# Reshaping a minibinder's interface with a DUF771 domain-containing protein

The starting design was a helical minibinder of 93 residues that rested its second and fourth helices against the target, a DUF771 domain-containing protein, possibly represented here by a single domain.

Target sequence: MKSQILRYPRLDEVLTVEETIREHSGEFKKKELWKRLPEKVLYQKYCRIIDYLSDTQKTAIDGEGKIGWIWNPELVKKYLKKPELIIR

Starting binder: DEEIKKLVEEALKIGEKDPNSQFGIIKYAVAKKIELLAKEAKSKDEFFDKLFELKKKLMKEERILFRIIMQNLLKEFGGESEELREKLKELIQ

Helix 2 covered a hydrophobic surface formed by the target's helical residues Leu75, Val76, Tyr79, Leu80 and Leu85. Helix 4 crossed the strands and loops around target Asp62, Gly68 and Ile70, with binder Arg67, Ile68 and Gln71 gathered around the aspartate. All structures and changes in binding described here are predictions, not measurements.

Each mutant was built on and compared with the reference, the best design up to that point. Mutations were always in the binder, and target residues are marked as such.

## Pro19→Ile, Tyr28→Trp and Ala29→Leu

Together, Pro19→Ile in a loop and Tyr28→Trp and Ala29→Leu in helix 2 left predicted binding about the same. Ile19 made no lasting contact, Trp28 kept target Leu85 while trading target Ile87 for Ile86, and Leu29 met target Tyr79 as alanine had. The larger side chains seem mostly to have rearranged existing packing, and they were not kept.

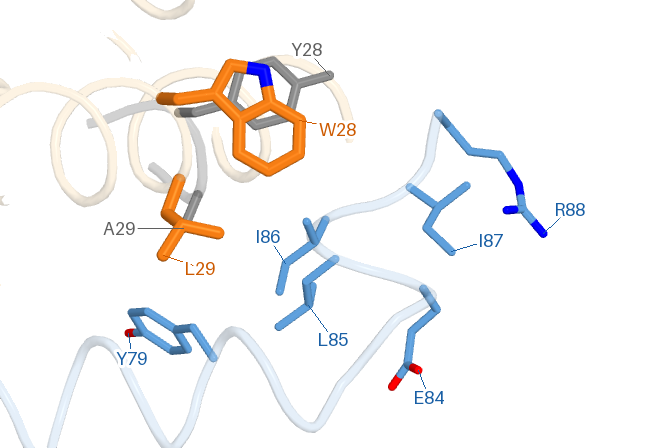
Tyr28→Trp and Ala29→Leu near target Tyr79, Leu85, Ile86 and Ile87, with old side chains in gray, new ones in orange and target residues in blue. Dashes in these pictures mark polar contacts in a single prediction; a bond that most other predictions lack is treated as absent in the text.

## Ile68→Glu

Ile68→Glu, in helix 4, was predicted to weaken binding greatly. Isoleucine had rested against target Asp62, whereas the mutant could not be placed reliably on the target. A likely reason is that a nonpolar contact gave way to a negative charge beside another carboxylate.

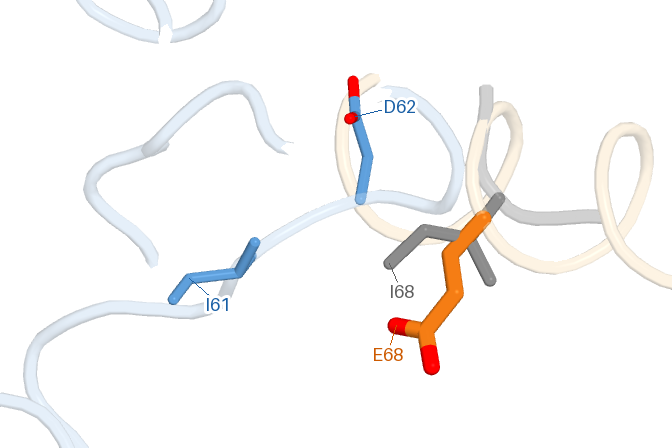
Ile68→Glu beside target Ile61 and Asp62.

## Gln71→Asn

Gln71→Asn had little effect on predicted binding. This helix 4 glutamine had hydrogen-bonded to target Asp62 and the backbone of target Gly63, while the shorter asparagine only leaned on the glycine. Those bonds may have been worth little, or new packing elsewhere may have offset their loss.

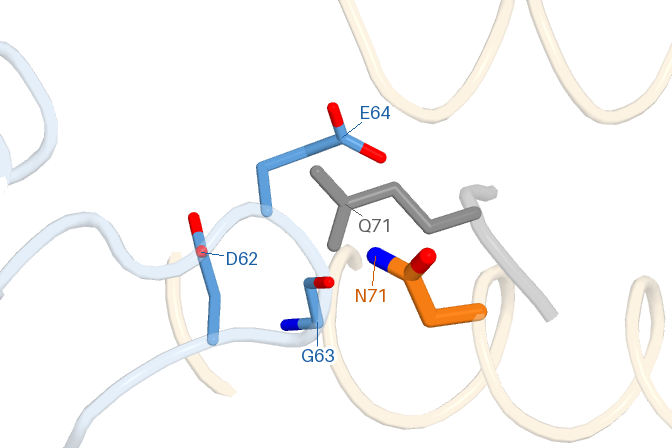
Gln71→Asn with target Asp62, Gly63 and Glu64.

## Glu61→Asn

With Glu61→Asn, early in helix 4, the modelled interface deteriorated. Glutamate had lain against target Trp69, Ile70 and Asn72. Asparagine lost the tryptophan but gained a hydrogen bond to the backbone of target Ile70, so the contacts do not clearly explain the decline.

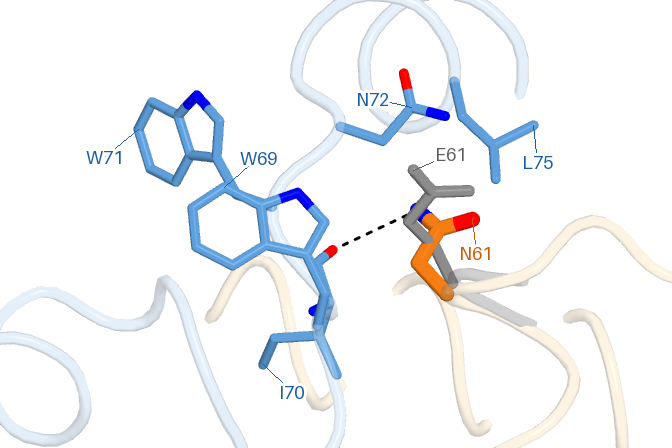
Glu61→Asn among target Trp69, Ile70 and Asn72.

## Gln22→Pro

The Gln22→Pro mutant was predicted to bind better and replaced the starting design as the reference. Proline kept the contact with target Trp71 but lost the backbone hydrogen bond to target Gln57, which bonded to binder Ser21 instead. Proline restricts the backbone and often suits a helix's first turn, so it may have steadied the beginning of helix 2.

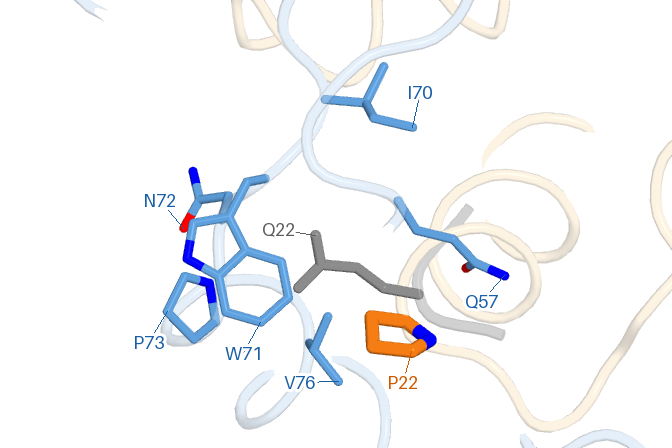
Gln22→Pro near target Gln57, Trp71 and Val76.

## Phe23→Glu, Ile26→Leu and Ile64→Phe

Combining Phe23→Glu, Ile26→Leu and Ile64→Phe was predicted to strengthen binding, and all three joined Pro22 in the new reference. In helix 2, Glu23 kept target Ile70 but let go of target Gln57, while Leu26 reached target Tyr79 as well as Leu75 and Val76.

In helix 4, Ile64 had touched target Gly68 and Ile70. Phe64 spread across target Gly26, Ala60, Ile61, Asp62, Ile67 and Gly68. Glycine and alanine leave room for a flat ring to settle close to the backbone, which makes Phe64 a plausible source of the gain, although no mutant isolated it.

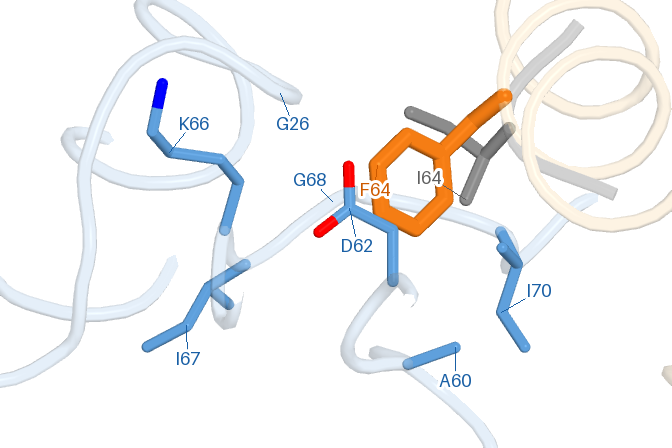
Ile64→Phe with target Gly26, Ala60, Asp62, Ile67 and Gly68.

## Glu62→Gln, Phe64→Tyr and Arg67→Trp

A mutant carrying Glu62→Gln, Phe64→Tyr and Arg67→Trp, all in helix 4, was expected to be a far weaker binder. No trustworthy bound arrangement emerged. Tryptophan could not reproduce Arg67's salt bridge to target Asp62, and tyrosine's hydroxyl may have crowded the site that held Phe64. Glu62 had hydrogen-bonded to target Tyr79, and its replacement's share in the loss is unknown.

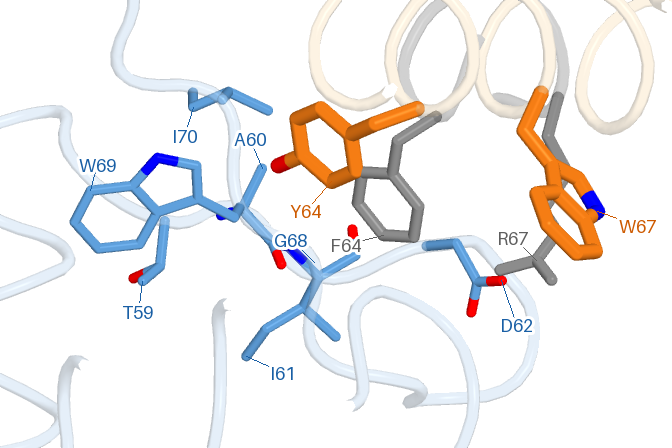
Phe64→Tyr and Arg67→Trp, laid onto the reference's pose, near target Ala60, Asp62 and Gly68.

## Pro22→Lys, Glu62→Gln and Gln71→Asn

The modelled interface deteriorated sharply with Pro22→Lys, Glu62→Gln and Gln71→Asn. Lys22 reached target Trp71 and Val76, Gln62 kept the hydrogen bond to target Tyr79, and Asn71 lost target Asp62. Elsewhere, binder Ile25, Lys33 and Met59 lost contacts with target Val76, Tyr79 and Leu75, respectively. Gln71→Asn alone had been neutral in the starting design, so the other mutations or the combination probably mattered more.

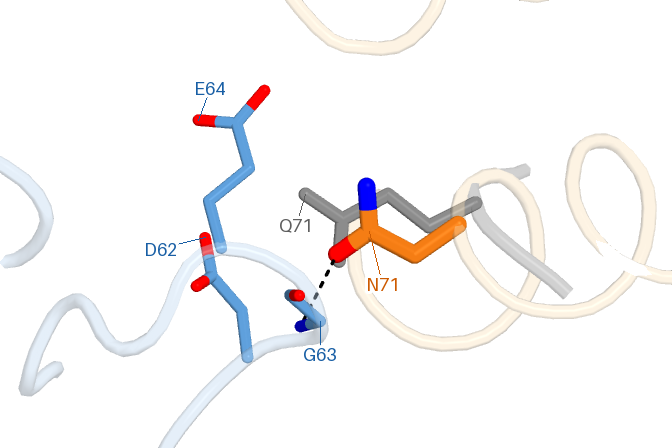
Gln71→Asn next to target Asp62, Gly63 and Glu64.

## Pro22→Leu

Pro22→Leu left the modelled interface about as favorable as before. Proline had touched only target Gln57 in this reference. Leucine restored the backbone hydrogen bond to that residue and also reached target Trp71 and Val76. These contacts may simply have balanced the loss of proline's rigidity, and Pro22 stayed.

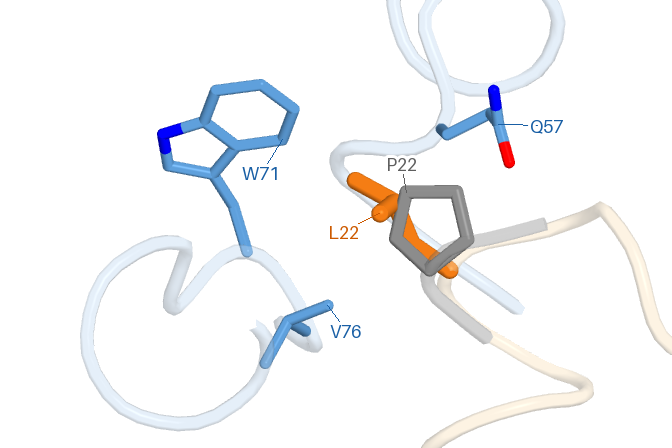
Pro22→Leu with target Gln57, Trp71 and Val76.

## Tyr28→Val, Phe64→Thr and Gln71→Arg

Tyr28→Val, Phe64→Thr and Gln71→Arg were together predicted to impair binding severely. Val28 no longer reached target Leu85, and Arg71 lost glutamine's hydrogen bonds. Thr64 touched target Gly68 and Ile70 and bonded to the backbone of target Trp69, but vacated most of the surface the ring had covered. Binder Arg67 also parted from target Gly26. Lost aromatic packing is a reasonable explanation, though the mutations' effects cannot be separated.

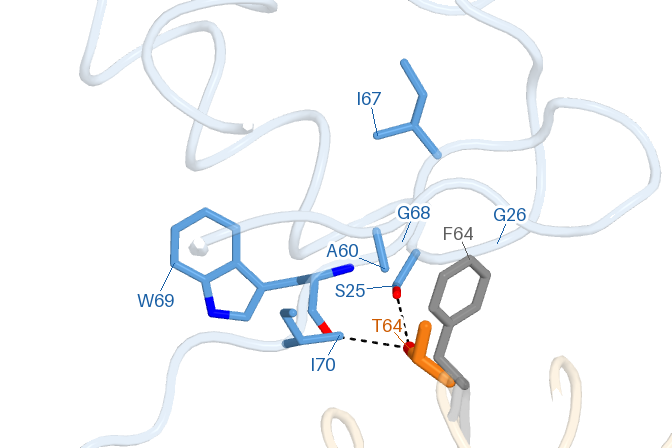
Phe64→Thr near target Gly26, Ala60, Gly68, Trp69 and Ile70.

## Gln71→Glu

The Gln71→Glu mutant was predicted to bind about as well as the reference. Glutamate kept the packing against target Asp62 and the bond to the backbone of target Gly63, despite bringing like charges together. Position 71 thus seems more forgiving of an acid than position 68, perhaps because water can reach it more easily.

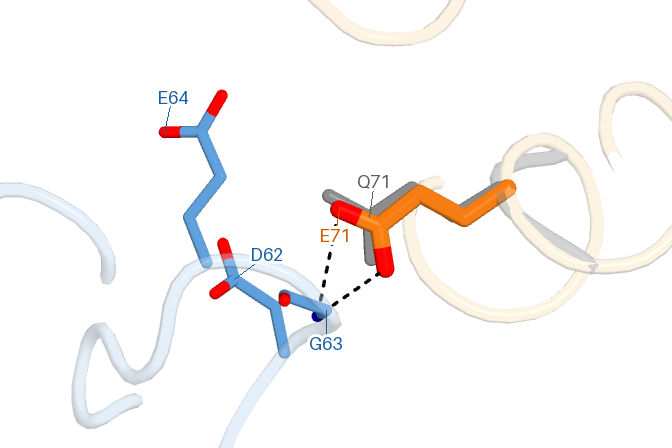
Gln71→Glu beside target Asp62, Gly63 and Glu64.

## Glu16→Arg, Glu61→Ala and Glu62→Arg

With Glu16→Arg, Glu61→Ala and Glu62→Arg, the design was predicted to bind worse. Arg16 gave helix 1 a contact with target Ile87, while Ala61 retained only target Ile70. Arg62 preserved glutamate's contacts with target Leu75 and Tyr79, but binder Met59 and Lys33 lost theirs with the same residues. A long, positive side chain at 62 may have unsettled these neighbors.

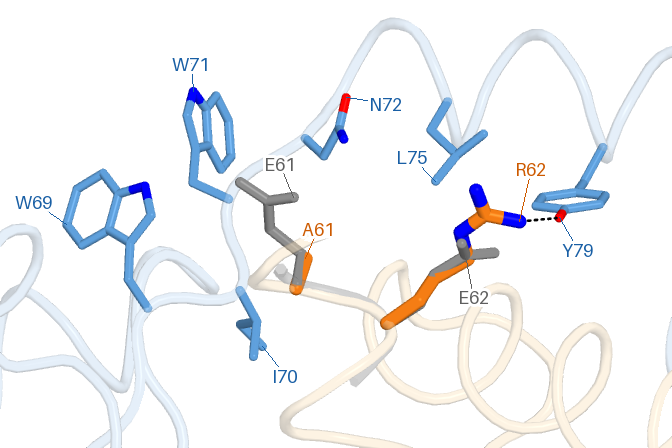
Glu61→Ala and Glu62→Arg with target Trp69, Ile70, Asn72, Leu75 and Tyr79.

## Glu61→Gln

Predicted binding held steady with Glu61→Gln. The similarly sized glutamine kept the contacts with target Trp69, Ile70 and Asn72 and added a hydrogen bond to the backbone of target Trp71. The negative charge at 61 therefore appeared dispensable.

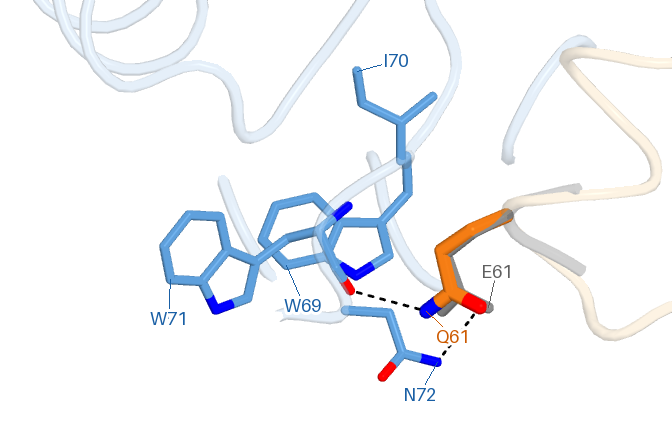
Glu61→Gln among target Trp69, Ile70, Trp71 and Asn72.

## Glu16→Gln, Glu23→Met and Glu62→Lys

Glu16→Gln, Glu23→Met and Glu62→Lys gave a design expected to be a weaker binder. Position 16 still made no lasting contact, and Met23 kept target Ile70 while regaining a backbone hydrogen bond to target Gln57. Lys62 held target Leu75 and Tyr79, yet binder Met59 and Lys33 again lost their contacts there. The resemblance to the Arg62 mutant suggests that positive charge suits this position poorly, although neither substitution was tested alone.

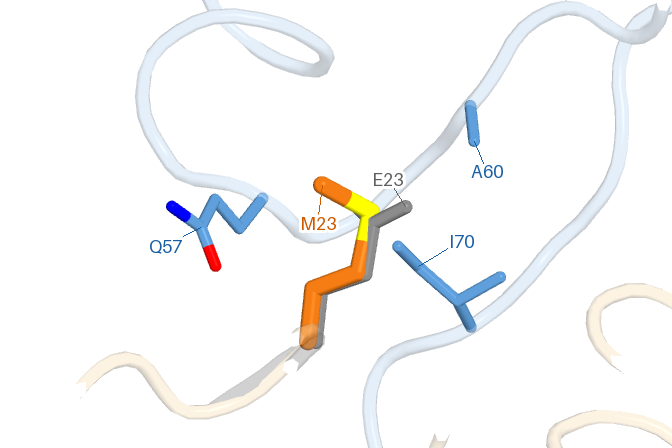
Glu23→Met near target Gln57, Ala60 and Ile70.

## Glu61→Ala

On its own, Glu61→Ala made no appreciable difference to predicted binding. Alanine gave up target Trp69 and Asn72, but binder Lys60 picked up target Trp69 and Ser25, perhaps compensating. This points away from Ala61 as the sole cause of the earlier triple mutant's decline. It also means that shortening the side chain cannot by itself explain the Asn61 result, which arose in a different reference.

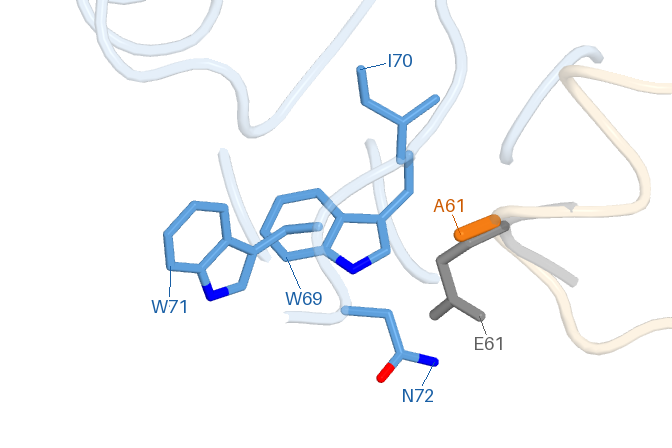
Glu61→Ala beside target Trp69, Ile70 and Asn72.

## Pro22→Tyr, Leu26→Met and Glu62→Gln

The modelled interface neither improved nor deteriorated noticeably with Pro22→Tyr, Leu26→Met and Glu62→Gln. Tyr22 added packing against target Ile70, Trp71 and Val76 and bonded to the backbone of target Ile70 and Asn72. However, Met26 lost target Val76, Ile25 lost target Val76 and Leu80, and neither Gln62 nor Lys33 hydrogen-bonded to target Tyr79. Gains and losses may have cancelled, and the reference was retained.

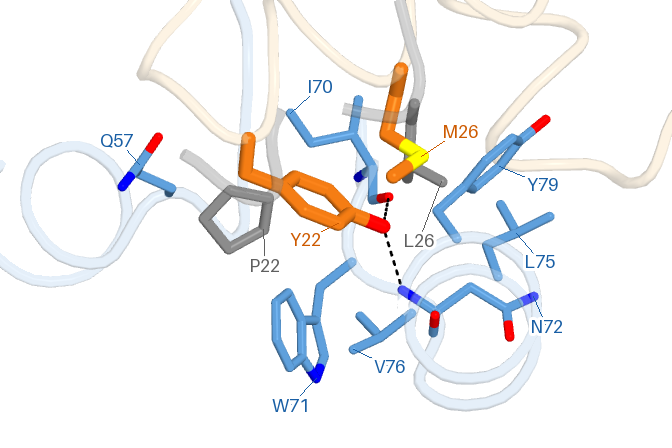
Pro22→Tyr and Leu26→Met with target Gln57, Trp71, Leu75, Val76 and Tyr79.

## The resulting design and what the target wants

The best design carried Gln22→Pro, Phe23→Glu, Ile26→Leu and Ile64→Phe. It was predicted to bind far better than the starting design, and its interface was modelled with confidence.

Final binder: DEEIKKLVEEALKIGEKDPNSPEGILKYAVAKKIELLAKEAKSKDEFFDKLFELKKKLMKEERFLFRIIMQNLLKEFGGESEELREKLKELIQ

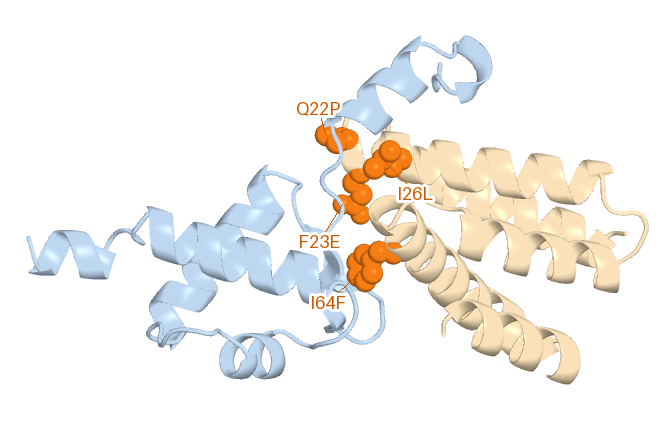
The whole final complex, with the target in pale blue, the binder in pale orange and side chains that differ from the start as orange spheres.

On helix 4, the predictions favor phenylalanine at 64 over target Gly26, Ala60 and Gly68, with Arg67 and a nonpolar Ile68 meeting target Asp62. On helix 2, they favor proline or leucine at 22 and hydrophobic side chains at 25 and 26 against the target surface from Leu75 to Leu80. Binder Glu62, Lys33 and Met59 completed that patch around target Tyr79 and Leu75. Positions 61 and 71 were more permissive, with glutamine or alanine tolerated at 61 and asparagine or glutamate at 71.

The predictions argue most directly against glutamate at 68 and asparagine at 61. Less certainly, because the evidence came from combined mutations, they disfavor a positive charge at 62, threonine or tyrosine at 64, and tryptophan at 67. Extra contacts alone often brought no predicted gain, so the models favor preserving the close fit around target Asp62 and Gly68 together with the packing on target Leu75.